The target is the bacterial flagellar protein FliJ.

Target sequence: MSKPFEFQLEKVLEYREQLEEQAKGALALAKAARETQAARVTALEEQLRKHLLTENTSHSSANDMWLWRQYKDALTQDLSVERVNLNTLELKLQRCRTEAVERSKEKKLLEKLKATQAKKHHDEENARQEKENDEMATLRYKSQNF

Starting minibinder: DEEDEAERRRLAAMINNLLLLELRLIKQLQEATDPEERERIARELERATAMADRMLAELLRREEQ

Backbone model:
């Protein structure tokens, strides 16, 4: 009767699986935050584009030209700030991707070790069974020759 | 060859010792409640993982040859 395979380091594998899941969760949150900020940048770019199109129709007086320019400068400054924020989120996203890859690699390496040990156990149990079978055949042969 | 087989055995022994250390650290982490102690244990665990995985990757590379 063969013995079941037991991986003594199963708690280590479980811990690595937990870390991988945590890294995947952090990655998902970073992706969502980056997409939200990217949408804000796109909206400001569109607002600026539309405002620039009104240049020829908004300048009926010097005061109108000044107000148009003040709003253009405000949008440009807001866009600059939001683009810096987007770049910060892109860097965070890249760090989260790297960590998720590393945690997955750590888990897969230990999974491969577990698989190697399982195969070794299986081969050892087969060898033991074959040895017992051979010993039983030898005992029967000796008994027949009396 | 015999030198490569001896190196594979040495790597396997070192990997096993490091993974047993990880097991002890995980058990300590499960029992610790002080945030500074938990962070210290987690850092030590990360170092042991990094060493064990470098050696395991090397062992697997040698087995492919």
């Amino acid at each position: 009767m063969s013995k079941p395979f037991e991986f003594q380091l199963e708690k280590v594998l479980e811990y690595r699986e937990q870390l991988e899941e945590q890294a995947k969760g952090a990655l998902a949150l970073a992706k969502a935050a980056r997409e939200t900020q990217a949408a804000r940048v796109t909206a400001l770019e569109e607002q600026l584009r539309k405002h620039l199109l009104t240049e020829n129709t908004s300048h009926s007086s010097a005061n109108d030209m000044w107000l148009w320019r003040q709003y253009k400068d405000a949008l440009t400054q807001d866009l600059s700030v939001e683009r810096v924020n987007l770049n910060t989120l892109e860097l965070k996203l890249q760090r989260c991707r790297t960590e998720a890859v590393e945690r997955s690699k750590e888990k897969k390496l230990l999974e491969k070790l577990k698989a190697t040990q399982a195969k070794k156990h299986h081969d050892e149990e087969n060898a033991r069974q074959e040895k017992e079978n051979d010993e039983m055949a030898t005992l029967r042969y000796k008994s027949q020759n009396f | 060859d015999e030198e490569d087989e001896a190196e594979r055995r040495r790597l396997a022994a070192m990997i096993n010792n490091l993974l047993l250390l990880e097991l002890r650290l995980i058990k300590q982490l499960q029992e610790a409640t002080d945030p500074e102690e938990r962070e210290r244990i987690a850092r030590e665990l990360e170092r042991a993982t990094a060493m064990a995985d470098r050696m395991l990757a090397e062992l697997l590379r040698r087995e492919e040859q």

All structures and outcomes here are computed predictions, not measurements.

Does L19W+L20Y+E46A+D53S strengthen binding to the target? No, predicted binding is far weaker, and the binder has no reliable placement. Its Leu19 previously nestled against target Leu9 and Leu110, while its Glu46 and Asp53 formed salt bridges with target Arg103 and Arg16, respectively. Added bulk or lost charge pairs could be responsible, but this trial cannot separate them.

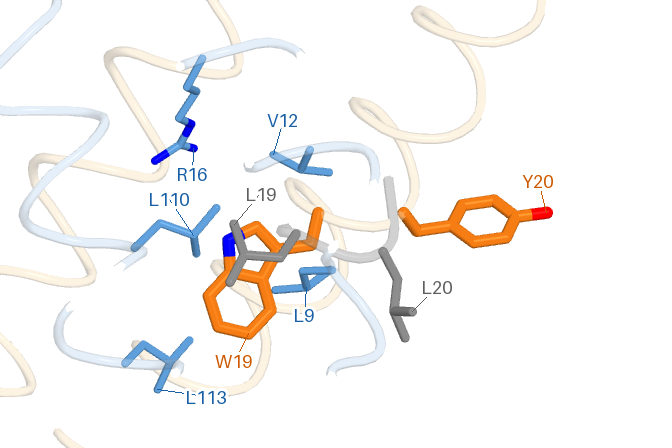
L19W+L20Y near target Leu9 and Leu110, with old side chains gray, new ones orange and target residues blue. Dashes in these pictures mark polar contacts in a single prediction; the text goes by what most predictions agree on, which may be fewer bonds.

If we introduce L19R+L23F, should we expect an improvement? No, expect a steep decline, with no dependable model of the complex. Both leucines sit in the binder's first helix, Leu19 against target Leu9 and Leu110, and Leu23 against target Lys11 and Val12. Arginine brings charge to a greasy patch, and phenylalanine may be too wide.

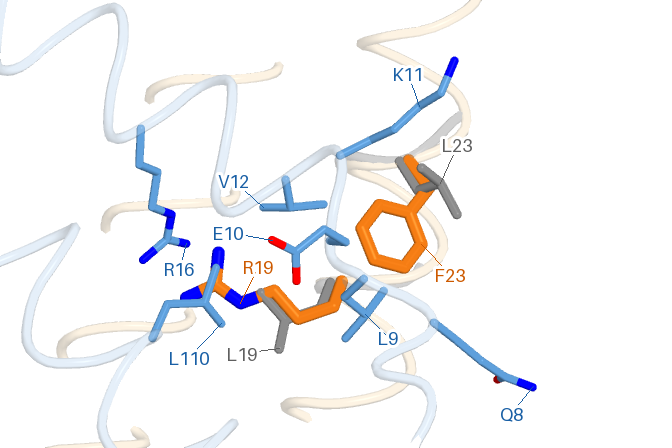
L19R+L23F, overlaid on the earlier pose, near target Leu9, Lys11, Val12 and Leu110.

Does L29N+L45G+E46V+E64S improve or worsen binding? It worsens predicted binding greatly, leaving the binder's position uncertain. Binder Leu29 and Leu45, one from each helix, both rest on target Tyr15. Polar asparagine and tiny glycine would offer that ring little cover, and valine cannot keep the salt bridge to target Arg103.

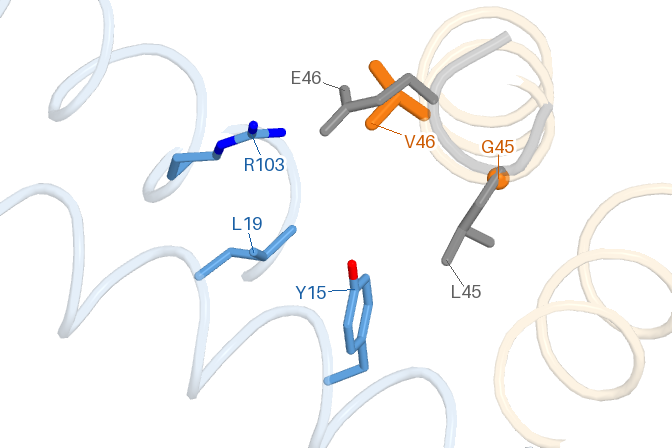
E46V+L45G, overlaid on the earlier pose, near target Tyr15 and Arg103.

Is A6R+D53S favourable or unfavourable for binding? Favourable, by prediction, and this design becomes the current lead. Binder position 6 stays clear of the target. In the second helix, Asp53 paired with target Arg16 but also lay near negatively charged target Glu106. Ser53 only grazes both, and binder Ala57 now settles against target Leu109. Relief from repulsion may outweigh the lost salt bridge, though neither substitution is tested alone.

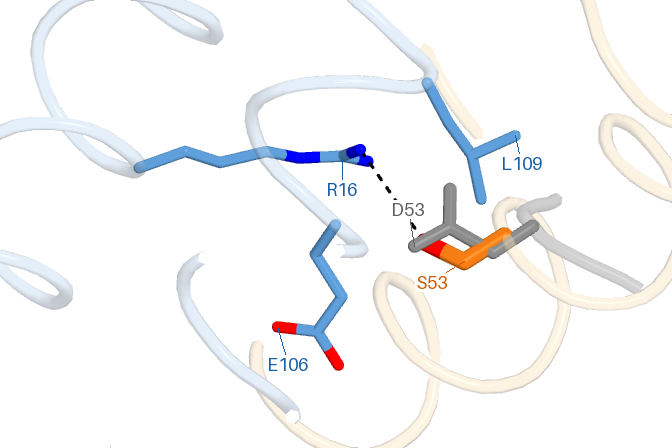
D53S beside target Arg16, Glu106 and Leu109.

In the model, does L29M+L45M+S53V+E64A tighten or loosen the complex? It loosens it severely relative to the current lead, and no convincing arrangement emerges. Flexible methionines replace both binder leucines on target Tyr15. Valine puts a branched, nonpolar group beside target Arg16 and Glu106, where serine may fit more easily.

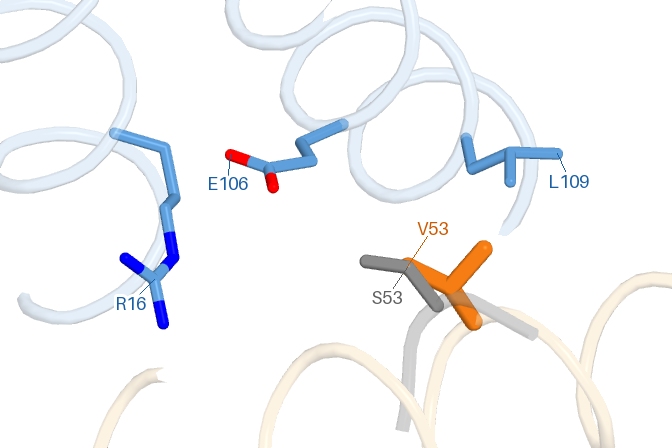
S53V beside target Arg16, Glu106 and Leu109.

Does E22A+L23E+L60I+E64D strengthen binding? No, predicted binding falls sharply, and the binder cannot be placed with confidence. Its Glu22 lay against target Val12 and formed a salt bridge with target Arg16, which alanine cannot do. Glutamate at binder position 23 also puts a charge where leucine covered that same valine.

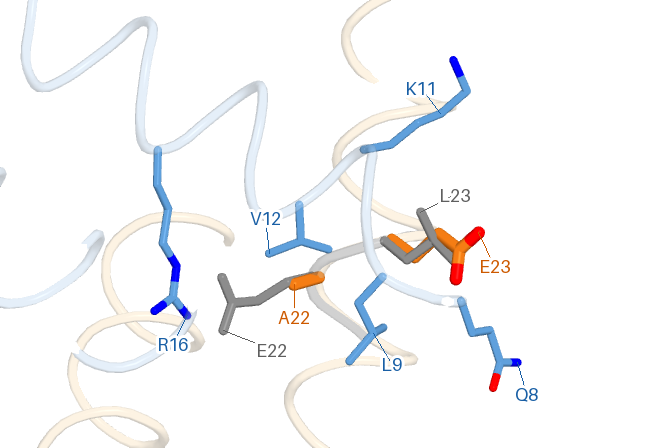
L23E+E22A, overlaid on the earlier pose, near target Lys11, Val12 and Arg16.

Should we expect L19W+L59Y to improve the binder? No, expect a decline. Binder Trp19 keeps the contacts with target Leu9 and Leu110 and adds Leu113, while Tyr59 makes no lasting contact. Despite some gains along the second helix, binder Leu23 loses target Lys11 and binder Leu60 loses target Lys112. The large ring may shift the binder enough to spoil its fit elsewhere.

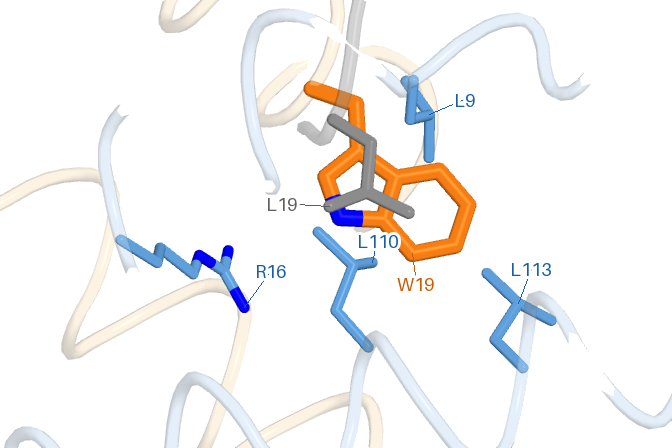
L19W among target Leu9, Leu110 and Leu113.

Can you tell me whether L19M+L29E improves or worsens binding to the target? It worsens it greatly, according to the prediction. Binder Met19 touches the same target leucines as before, but Glu29 gives up the contact that leucine made with target Tyr15. This suggests that the ring needs a nonpolar partner, although methionine may also contribute to the decline.

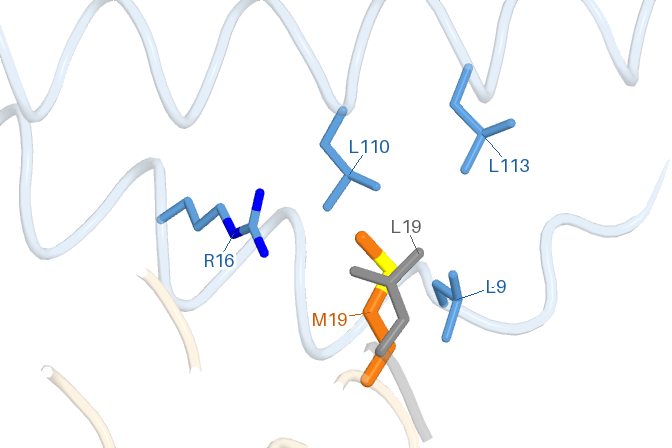
L19M among target Leu9, Leu110 and Leu113.

Is L23H+E46D+A50S+S53W favourable for binding? It is predicted to be strongly unfavourable, with no trustworthy bound structure. Histidine replaces the binder leucine on target Lys11 and Val12 with a polar ring. Tryptophan may crowd the spot where binder Ser53 skims target Arg16, Glu106 and Leu109. The other substitutions alter only glancing contacts.

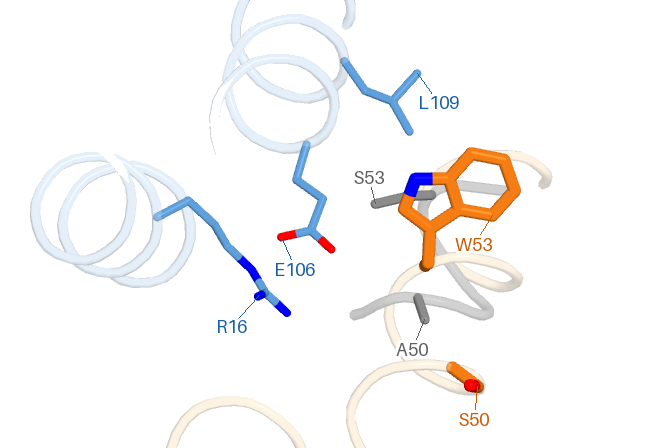
S53W+A50S near target Arg16, Glu106 and Leu109.

Does D1S+L20F+K27E+L60F tighten or loosen the modelled complex? It tightens it, and this design takes over as the current lead. Binder Phe20 lies against target Gln8 and Leu9, loop residues that leucine only brushed. Binder Glu27 gains a salt bridge to target Lys11, and Phe60 extends its position's reach from target Lys112 to Leu109 and Leu113 as well. Binder Ser1 stays away from the target. Broader nonpolar contact and a matched charge probably help, but their shares are unknown.

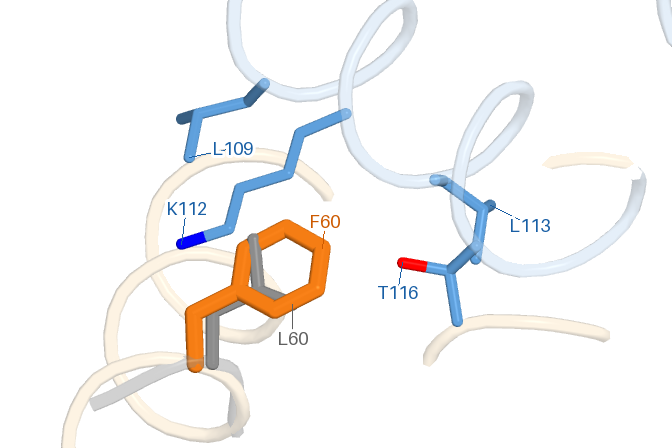
L60F beside target Leu109, Lys112 and Leu113.

Does E27I+A50Q+L56V+F60L strengthen binding? No, predicted binding gets weaker. Binder Ile27 loses the salt bridge to target Lys11, and Leu60 retains only target Lys112, letting go of Leu109 and Leu113. Binder Val56 and Gln50 keep their predecessors' partners. Undoing those recent gains plausibly explains the drop.

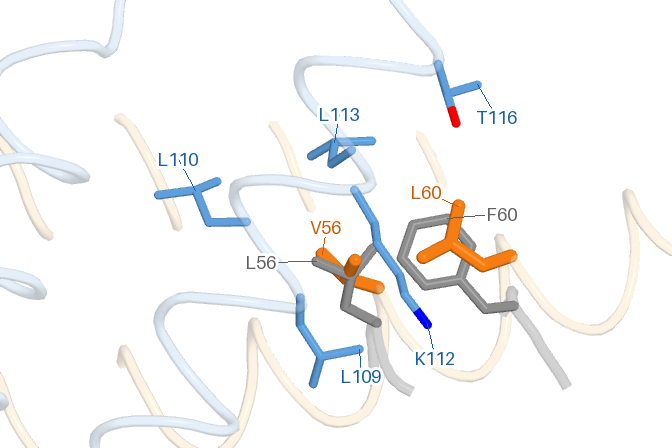
F60L+L56V near target Leu109, Lys112 and Leu113.

If we introduce E22D+I26F+A50E+F60L, should the binder improve? No, expect a large decline and an unresolved binding position. Binder Asp22 may be too short to reach target Arg16, and Phe26 adds bulk where isoleucine fitted against target Val12 and Tyr15. Binder Glu50 could repel target Glu106, while position 60 again loses its ring.

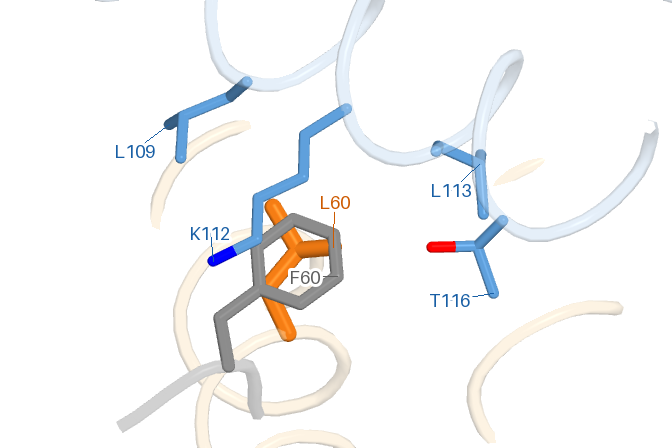
F60L beside target Leu109, Lys112 and Leu113.

Does L19A+A52G+L56R+F60Y improve or worsen binding? It worsens it markedly in the prediction, which finds no credible docking. Alanine at binder position 19 would leave target Leu9 and Leu110 poorly covered, and arginine at 56 brings charge to target Leu109 and Leu113. Glycine may also destabilize the binder's second helix.

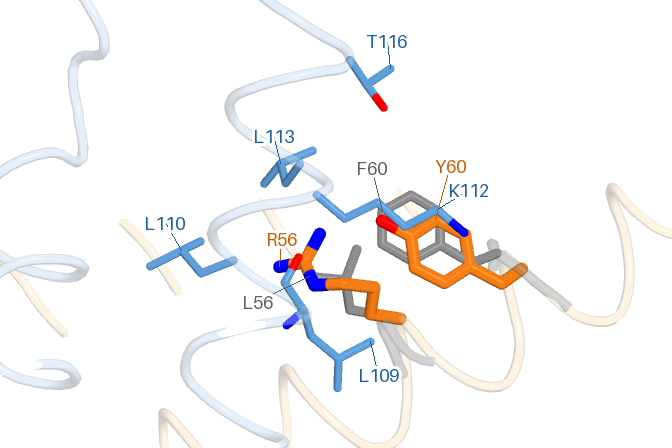
L56R+F60Y, overlaid on the earlier pose, near target Leu109, Lys112 and Leu113.

Is L19R+F20Y+E27Y+L56V favourable or unfavourable? Highly unfavourable by prediction, with the binder's placement left in doubt. Arginine again replaces the binder leucine facing target Leu9 and Leu110, and tyrosine at 27 removes the charge pairing with target Lys11. Either could hurt, and the other two substitutions cannot be judged separately.

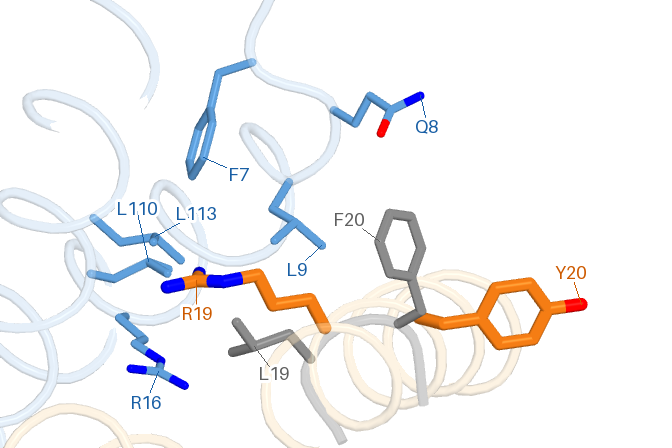
L19R+F20Y, overlaid on the earlier pose, near target Gln8, Leu9 and Leu110.

In the model, does D4N+A42R tighten or loosen the complex? Neither; it is about the same, so the current lead stays. Binder position 4 remains out of contact, and Arg42 just reaches target Tyr15, which alanine did not. Such a light touch apparently adds little.

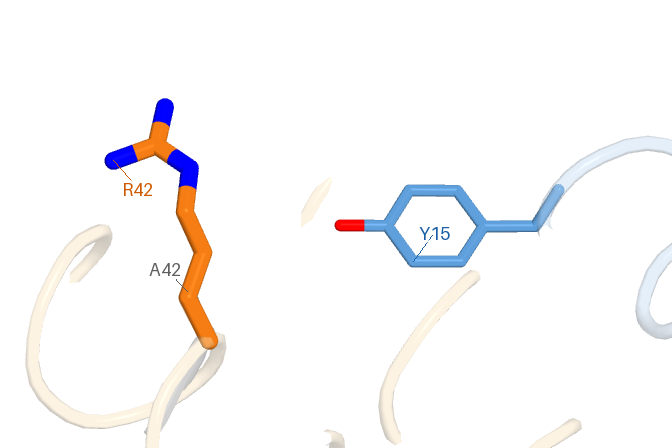
A42R near target Tyr15.

Does L23I+F60Y strengthen binding? No, it is predicted to weaken it. Binder Ile23 keeps target Val12 but trades Lys11 for Leu9, while binder Ile26 and Glu27 move against that lysine. Binder Tyr60 still rests on target Leu109 and Lys112, but hydrogen bonds to the backbone of Leu113 instead of packing against it. That polar contact may be a poor exchange, though the isoleucine could also be responsible.

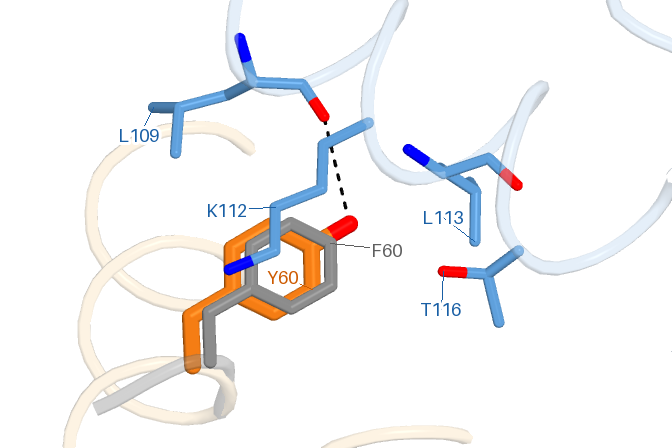
F60Y beside target Leu109, Lys112 and Leu113.

Which design is best overall? It carries D1S+A6R+L20F+K27E+D53S+L60F and is predicted to bind far better than the starting design, with a confidently modelled interface.

Final sequence: SEEDERERRRLAAMINNLLFLELRLIEQLQEATDPEERERIARELERATAMASRMLAELFRREEQ

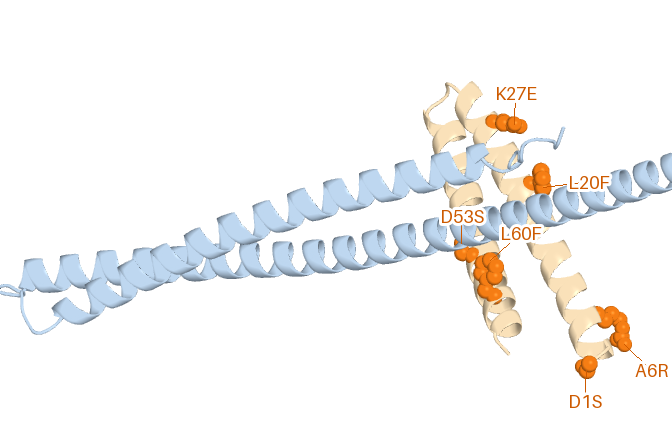
The whole final complex, with the target pale blue, the binder pale orange and side chains that differ from the start as orange spheres.

So what does this target want from a binder? The predictions favor medium-sized nonpolar side chains through the core: binder Leu19 on target Leu9 and Leu110, Leu23 and Ile26 on target Val12, Leu29 and Leu45 on target Tyr15, and Leu56 on target Leu109 and Leu113. Phenylalanine suits binder positions 20 and 60, where it covers more surface than leucine.

They also favor glutamates at binder positions 22, 27 and 64, paired in the final model with target Arg16, Lys11 and Lys112, respectively. Position 53 appears to prefer a small, neutral, polar side chain, and its serine hydrogen bonds to target Arg16 in that model.

The changes to avoid are charging, enlarging or hollowing out the nonpolar core, adding bulk at binder position 53, and placing acids near target Glu106. Because every trial combines substitutions, these preferences are inferences from the overall pattern.